Mutational analysis of a nanobody designed against an adenine methyltransferase

Target, adenine methyltransferase: MNTSFERAKNSTDEWYTPRYIIDALGEFDTDPCSPMVPPFKTANTMYNKENDGLVQEWVGRVWLNPPYSRPLINKFIERMVKHNNGIALVFNRLDSKLFQEQLLDKATSMLIMKGRIKFLRDSGEQGGSAGCGSVLFAFGEENDLSLMASGIEGKYIQLK

Starting nanobody, numbered sequentially along the chain: QVQLQESGGGLVQAGGSLRLSCVASGRLDDNYAMVWFRQAPGKERKFVAAIFRELTKYAESVKGRFTISRDNAKNTVHLQMNSLKPEDTAVYYCHSFTPPTREDYWGKGTQVTVSS

Here is the predicted structure of the unmutated complex.
């Protein structure tokens, strides 16, 4: 009997990337920061907090929606910079050092998204909007071209 | 099914100009990016320029010398190449790409040779 457990699973709202963003950017191979129970597949291989994505192999195109604690977000972004093949979604409330030195200086391009994203809940239902705007950073040429041609509303800016 | 055909390559002296064209057979809407790549003998294929709607992008090595343009009514993309250098010698490929489906098409290439 799992009726009570089904409702308990929906009691812990996590902020998930809306499907339209992933669909617009194409298939990803690795998501090192997946929620525990993702509402849809963001990548072929998905790691969550029980796996610790920082110790795992990142293969191919990486989708990165990192944890927002300062120690962890810095480590995941630095790993993406070194991997140099993927797209990161971050809030524009990042501290100036991370934003400047690891994102603006290191990414290939960025897209400043128009409006505020309404992230999904565990159930797949639309949750509340983010408290700030969002930025997509592309690392590597393929991801830059995907971001440029995504059709996602926003301002595309070539950084390199 | 889309096929891409490049034209306009040839032999030119350094400092000269060439205009490449790529014609798509079949309809590509404005959701496809059109891209030029080039490949020198024994080297990897390298990005040259891309156009998507109003956006353009250039490799640093060609910025200011090359111009990409697009005529959607004719399903054609152009690459105007000015101030050509011997290091621009390569086969130039037209490429179309759309991220959501990752559909992509490649032309067969056109040779550009820049003599010193």
């Amino acid at each position: 009997m799992n009726t009570s457990f089904e409702r308990a699973k929906n009691s812990t709202d996590e902020w998930y990337t809306p499907r339209y963003i992933i669909d617009a950017l194409g298939e990803f191979d690795t998501d090192p920061c997946s929620p525990m129970v993702p509402p849809f597949k963001t990548a072929n291989t998905m790691y969550n907090k029980e796996n610790d994505g920082l110790v795992q192999e990142w293969v191919g195109r990486v989708w990165l929606n990192p944890p927002y604690s300062r120690p962890l977000i810095n480590k995941f972004i630095e790993r993406m910079v070194k991997h140099n093949n993927g797209i990161a979604l971050v809030f524009n409330r990042l501290d100036s050092k991370l934003f400047q030195e690891q994102l603006l200086d290191k990414a290939t391009s960025m897209l400043i998204m128009k409006g505020r994203i309404k992230f999904l809940r565990d159930s797949g239902e639309q949750g509340g909007s983010a408290g700030c705007g969002s930025v997509l950073f592309a690392f590597g040429e393929e991801n830059d071209l995907s971001l440029m041609a995504s059709g996602i509303e926003g301002k595309y800016i070539q950084l390199k | 099914q889309v096929q891409l055909q490049e034209s306009g390559g040839g032999l030119v002296q350094a400092g000269g100009s060439l205009r490449l064209s790529c014609v798509a057979s079949g309809r590509l809407d404005d959701n496809y990016a059109m891209v030029w790549f080039r490949q020198a003998p024994g080297k990897e294929r390298k990005f040259v320029a891309a156009i998507f709607r109003e956006l353009t992008k250039y490799a640093e090595s060609v910025k200011g010398r090359f111009t990409i343009s697009r005529d959607n009514a004719k399903n054609t993309v152009h690459l105007q190449m000015n101030s050509l250098k011997p290091e621009d010698t390569a086969v130039y490929y037209c490429h179309s790409f759309t991220p959501p489906t990752r559909e992509d098409y490649w032309g067969k290439g056109t040779q550009v040779t820049v003599s010193s």

Nothing here was measured, and every structure and effect on binding is a computed prediction.

1. The mutation A50->V, in CDR2 of the starting nanobody, made the design less likely to bind, by the model. A50 had only grazed L145 and M148, two hydrophobic residues on a target helix, and valine made fuller contact with both. Filling space beside nonpolar side chains often helps, but here the added contact brought no benefit. The β-branched valine may have been too bulky for a position so close to the helix. The starting design remained the parent.

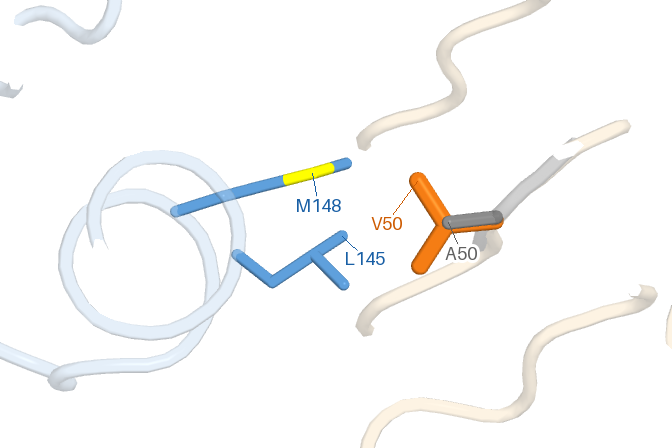
A50->V beside target L145 and M148, with the old side chain in gray, the new one in orange and target residues in blue. Here and below, any dashes link polar atoms that lie close in one sampled model; the text goes by what most predictions agree on, which may be fewer bonds.

2. With P100->K in CDR3, the model judged binding more likely than for the parent. The proline had rested against target A24, whereas the lysine lay against the neighbouring D23 on the same helix. No salt bridge was seen, but a positive side chain near an aspartate, in a region that also holds target E27, may have been electrostatically favorable. Removing the proline could also have let the loop settle differently. K100 was carried forward.

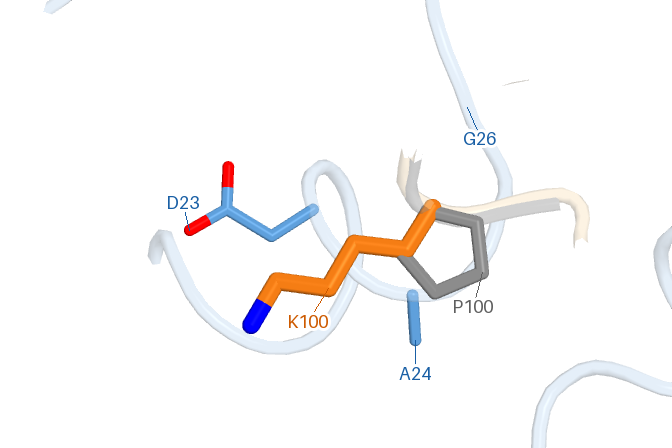
P100->K with target D23, A24 and G26.

3. F97->Y, also in CDR3, raised the modelled likelihood of binding again. In the parent, F97 made only light contact with target L145 and S146. Tyrosine sat more firmly against both, reached target E142 and formed a hydrogen bond with it. The added hydroxyl probably suited a spot where a hydrophobic patch meets an acidic rim, since the ring could cover the one while the hydroxyl engaged the other. Elsewhere, nanobody V35 came against target L145, the backbone of nanobody Y58 hydrogen-bonded to target Q158, and nanobody R102 reached target G26, while framework F47 lost contact with target E141. This variant became the parent.

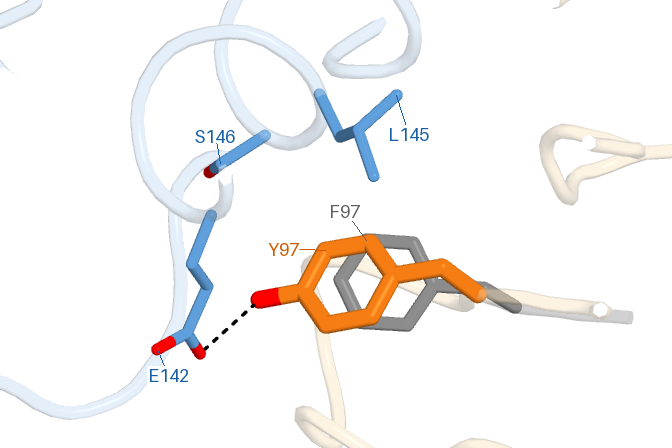
F97->Y with target E142, L145 and S146.

4. This round combined M34->L in CDR1 with D104->Q in CDR3, and the pair was more likely to bind, by the model. Neither position had a persistent contact with the target before or after, and the only change at the interface was that nanobody R102 left target G26. The contacts therefore did not explain the gain. Leucine may have suited the nanobody's interior, or removing a negative charge may have eased the approach to an acidic surface, but neither mutation was tested alone. Both were kept in the new parent.

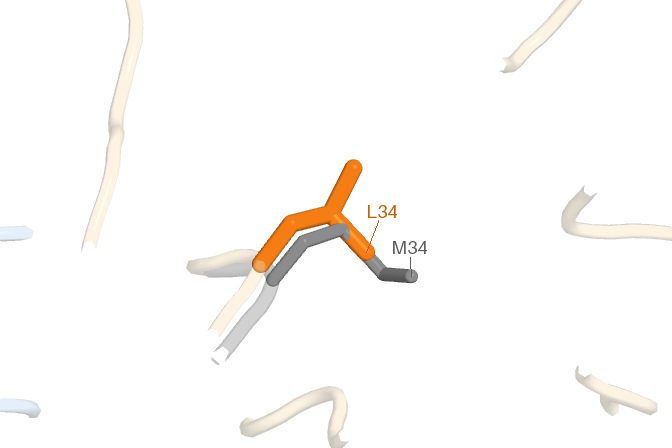
M34->L, with no target residue near enough to be drawn.

5. Y32->H in CDR1 lowered the predicted chance of binding. Tyrosine and histidine both just brushed target A149, so the direct contact hardly changed. However, the adjacent nanobody residue N31 lost its hydrogen bond to the backbone of target S150, and the return of the contact between nanobody R102 and target G26 did not compensate. The tyrosine may have helped to hold CDR1 in a shape that presented N31 to the target. Y32 was retained.

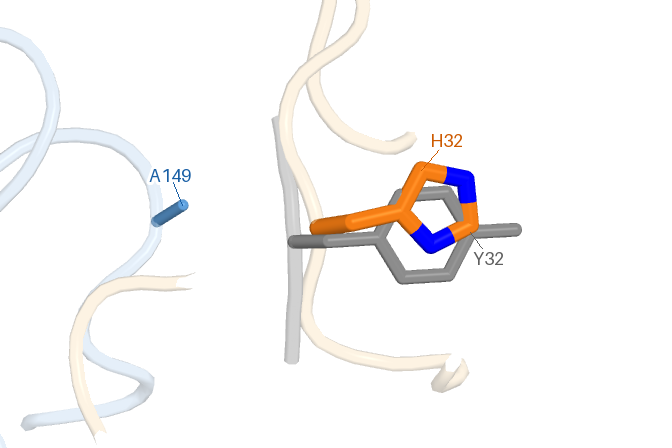
Y32->H next to target A149.

6. After R102->N in CDR3, the design was far less likely to bind, by the model. The arginine had formed a salt bridge with target E142, hydrogen-bonded to the backbone of target E27, and lain against E27 and R61, despite sharing a positive charge with the latter. With asparagine the nanobody adopted a different pose, in which N102 touched target K155 and hydrogen-bonded to the backbone of target Y156. A short, neutral amide could presumably reproduce neither the reach nor the charge of arginine, which suggested that R102 anchored the original orientation. The parent was unchanged.

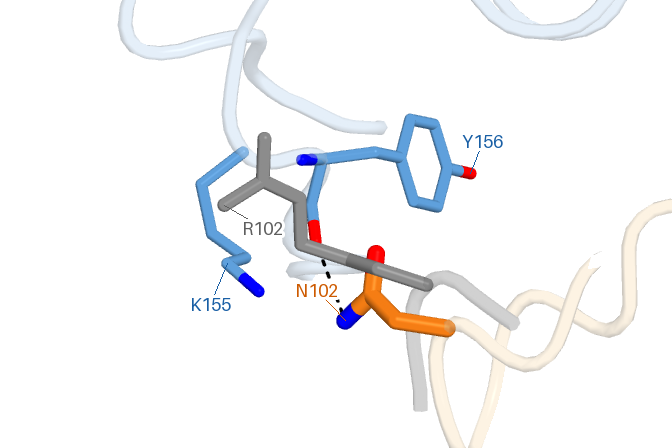
R102->N with target K155 and Y156, the earlier nanobody being superimposed on the variant's pose.

7. The model rated K100->H, in CDR3, less likely to bind than the parent. By this stage the lysine only skimmed target D23, A24 and G26, while histidine made a firmer contact with D23. Nanobody P99 and R102 gained contacts with target S150 and G26, respectively, but the hydrogen bond from nanobody N31 to S150 disappeared. Histidine is mostly uncharged at neutral pH, as proline is, so the advantage of lysine over both was consistent with charge mattering more here than close contact. Lysine stayed in place.

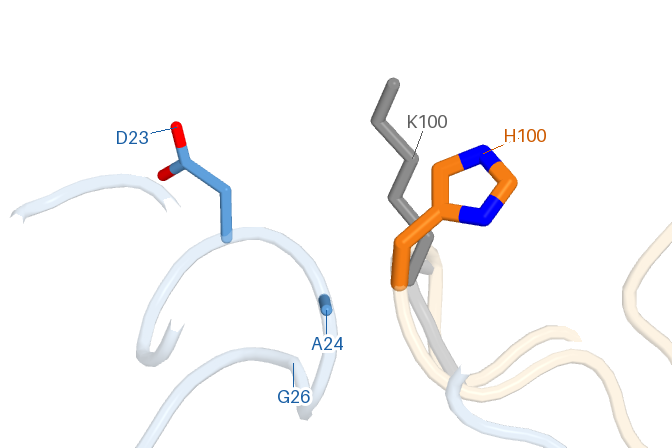
K100->H with target D23, A24 and G26.

8. Pairing Y32->H in CDR1 with P99->L in CDR3 left the design much less likely to bind, by the model. In the parent, Y32 lay at the edge of target A149 and P99 fitted against target S146 and A149. The variant could not be placed reliably on the target, so no new contacts could be read. Because Y32->H alone had cost less in round 5, P99->L appeared to add to the damage, at least in this combination. Leucine may have crowded these small helix residues or removed a bend that CDR3 needed. Neither mutation was adopted.

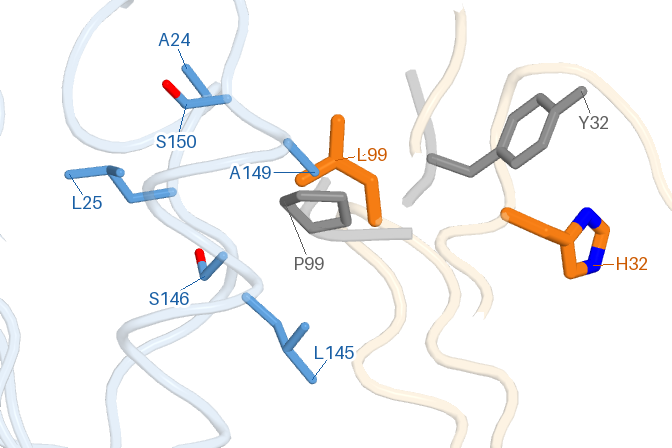
P99->L and Y32->H with target A24, L25, L145, S146, A149 and S150.

9. A33->P in CDR1 and R53->Q in CDR2, made together, sharply reduced the modelled likelihood of binding. A33 had lightly touched target L145 and A149, and proline pressed on A149 alone. R53 had grazed target G151, whereas glutamine had no lasting contact. Nanobody N31 lost its hydrogen bond to target S150 and nanobody K57 left target M148, although F47 in the framework regained target E141. Proline might have distorted the CDR1 backbone, and glutamine removed a positive charge, but the two effects could not be separated. The parent was kept.

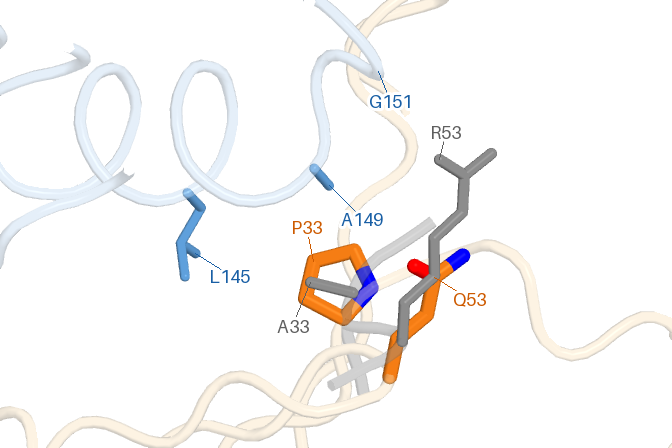
A33->P and R53->Q with target L145, A149 and G151.

10. L55->R in CDR2 left the design about as likely to bind as the parent, by the model. Leucine had lain against target M148 and Y156. Arginine preserved these contacts and added hydrogen bonds to the backbone of target M148, I152 and G154. Meanwhile nanobody K57 lost contact with M148, and nanobody P99 gained one with target S150. The aliphatic part of arginine apparently stood in for leucine, while the cost of stripping water from its charged end may have cancelled the value of the new bonds. L55 was retained.

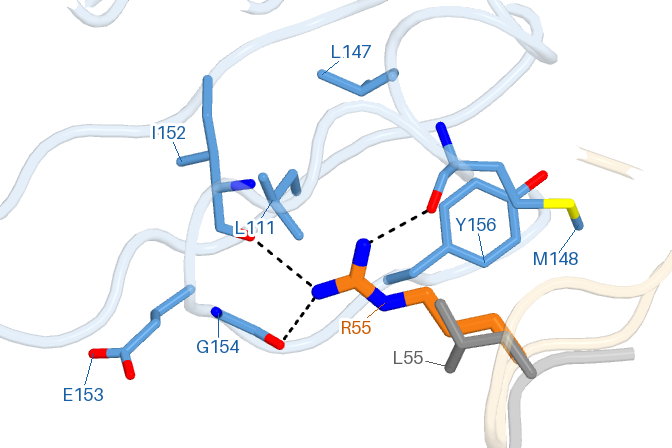
L55->R with target L111, L147, M148, I152, E153, G154 and Y156.

11. Binding became less likely, by the model, with A33->S in CDR1. Serine made the same faint contacts with target L145 and A149 as alanine, and the only difference elsewhere was that nanobody R102 touched target G26. The contacts offered no clear explanation, although a hydroxyl beside a nonpolar surface, with no hydrogen-bonding partner on the target, could have been unfavorable. Alanine was kept.

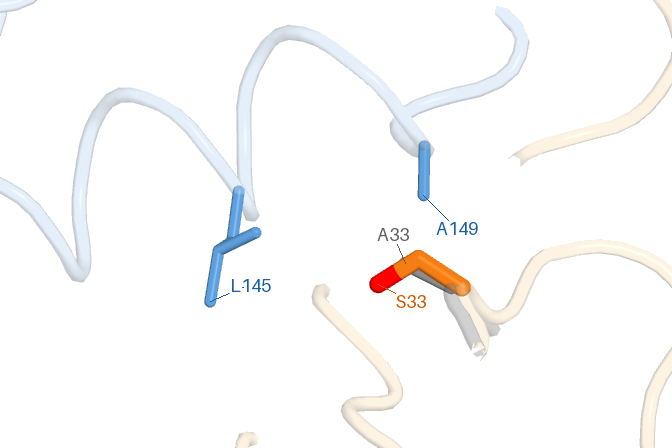
A33->S beside target L145 and A149.

12. The conservative mutation R53->K in CDR2 made no appreciable difference to the predicted chance of binding. The marginal contact of arginine with target G151 was lost, and lysine formed no stable replacement. That contact thus seemed dispensable. Since both residues are positive, this round did not show whether the loss of charge had mattered in round 9. The parent kept R53.

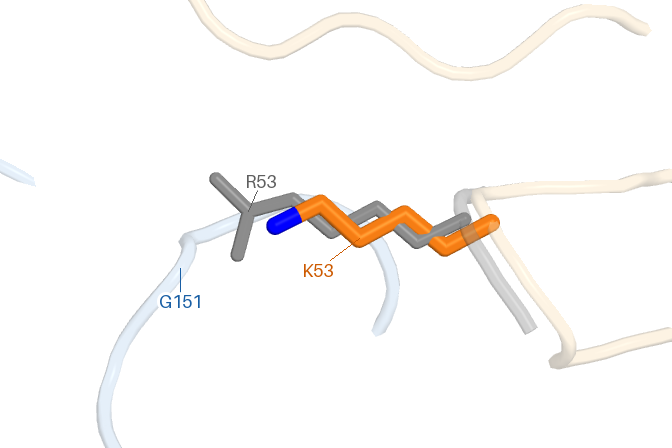
R53->K near target G151.

13. A design carrying N31->D in CDR1 and A50->S in CDR2 was far less likely to bind, by the model. In the parent, N31 hydrogen-bonded to the backbone of target S150 and A50 sat against target M148. No dependable binding arrangement emerged for the variant. Aspartate removed a side-chain hydrogen-bond donor and serine put a polar group beside a hydrophobic residue, so either could have contributed. Both were discarded.

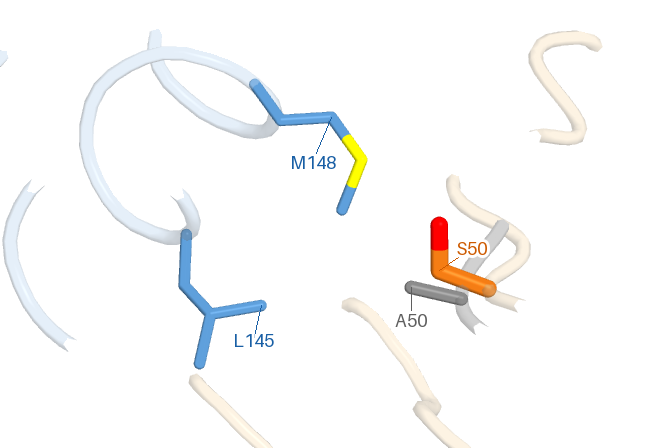
A50->S with target L145 and M148.

14. N31->S in CDR1 together with K57->N in CDR2 caused a large fall in the modelled likelihood of binding. S31 merely brushed target A149 in place of the hydrogen bond to target S150. K57 had stretched along target D144, M148 and Q158 and formed a salt bridge with D144, whereas N57 touched target M148 and Y156 and had no charge to offer. The pose shifted, separating nanobody L55 from M148 and Y156 and breaking the backbone hydrogen bond from nanobody Y58 to Q158. A new salt bridge from nanobody R45 to target E141, and contacts of nanobody F47 and P99 with target M148 and L25, respectively, did not make up for this. Two polar anchors had been removed at once, so neither alone could be blamed. The parent stood.

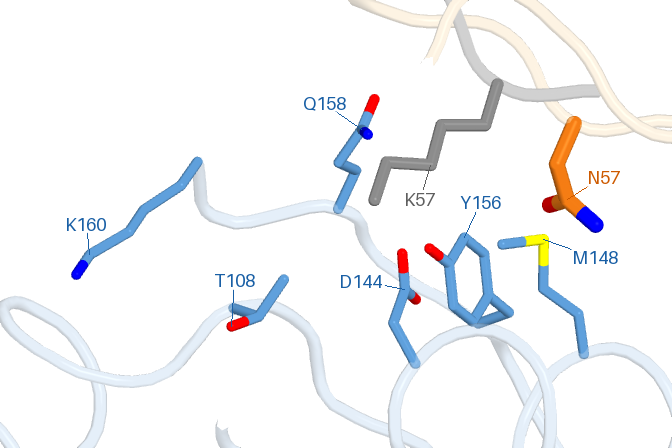
K57->N with target T108, D144, M148, Y156, Q158 and K160.

15. On its own, N31->D in CDR1 was less likely to bind than the parent, by the model. The hydrogen bond to the backbone of target S150 vanished, and aspartate held no regular contact with the target. As the two side chains are nearly the same shape, the loss probably reflected the missing amide donor or the added negative charge. The decline was smaller than in round 13, implying that A50->S had added to it there. N31 was retained.

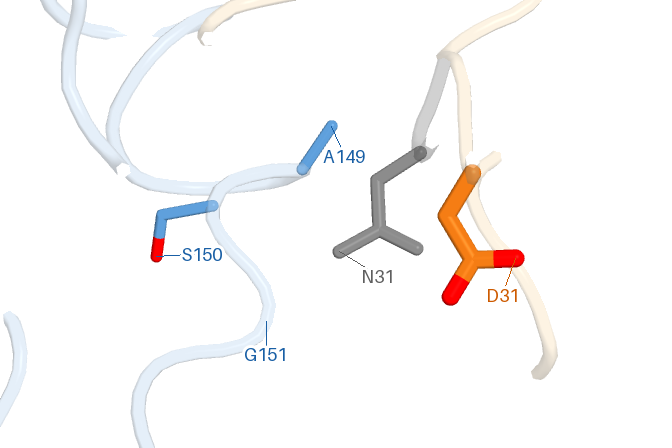
N31->D with target A149, S150 and G151.

The best design overall was the parent established in round 4, which carried M34->L, F97->Y, P100->K and D104->Q. By the model, it was far more likely to bind than the starting nanobody, and its interface was predicted with confidence.

Final nanobody: QVQLQESGGGLVQAGGSLRLSCVASGRLDDNYALVWFRQAPGKERKFVAAIFRELTKYAESVKGRFTISRDNAKNTVHLQMNSLKPEDTAVYYCHSYTPKTREQYWGKGTQVTVSS

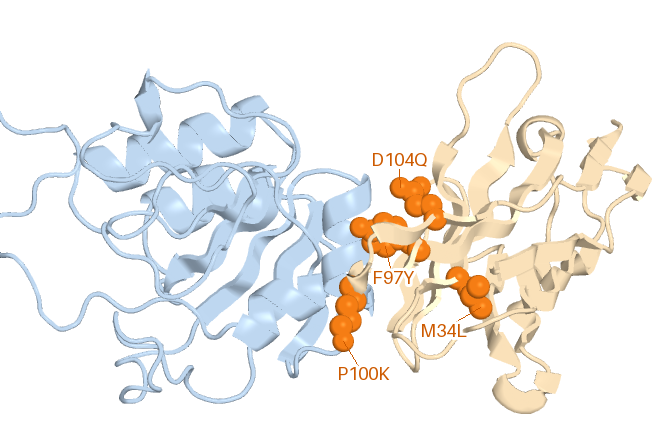
The final complex, with the target in pale blue, the nanobody in pale orange and the side chains that differ from the start as orange spheres.

The predictions favored a binder that covered the nonpolar face of the target helix at L145, M148 and A149 and engaged the acidic residues around it. Nanobody V35, A50, F52, L55 and P99 supplied the cover. Alanine was preferred at positions 33 and 50, proline at 99 and tyrosine at 32, whereas position 55 accepted leucine or arginine and position 53 either arginine or lysine. At position 97, an aromatic ring with a hydroxyl for target E142 was favored over phenylalanine.

Around this centre, the model favored long, positive side chains: R102 for target E142 and E27, K100 near target D23 and, on the evidence of a paired mutation, K57 for target D144. It also favored the amide of N31 against the backbone of target S150. L34 and Q104 were supported only as a pair. The changes to avoid, by these predictions, were shortening or neutralizing the basic residues at the interface, placing an acid at position 31, and adding bulk or polarity to the small residues facing the helix. Extra contacts alone did not reliably improve predicted binding.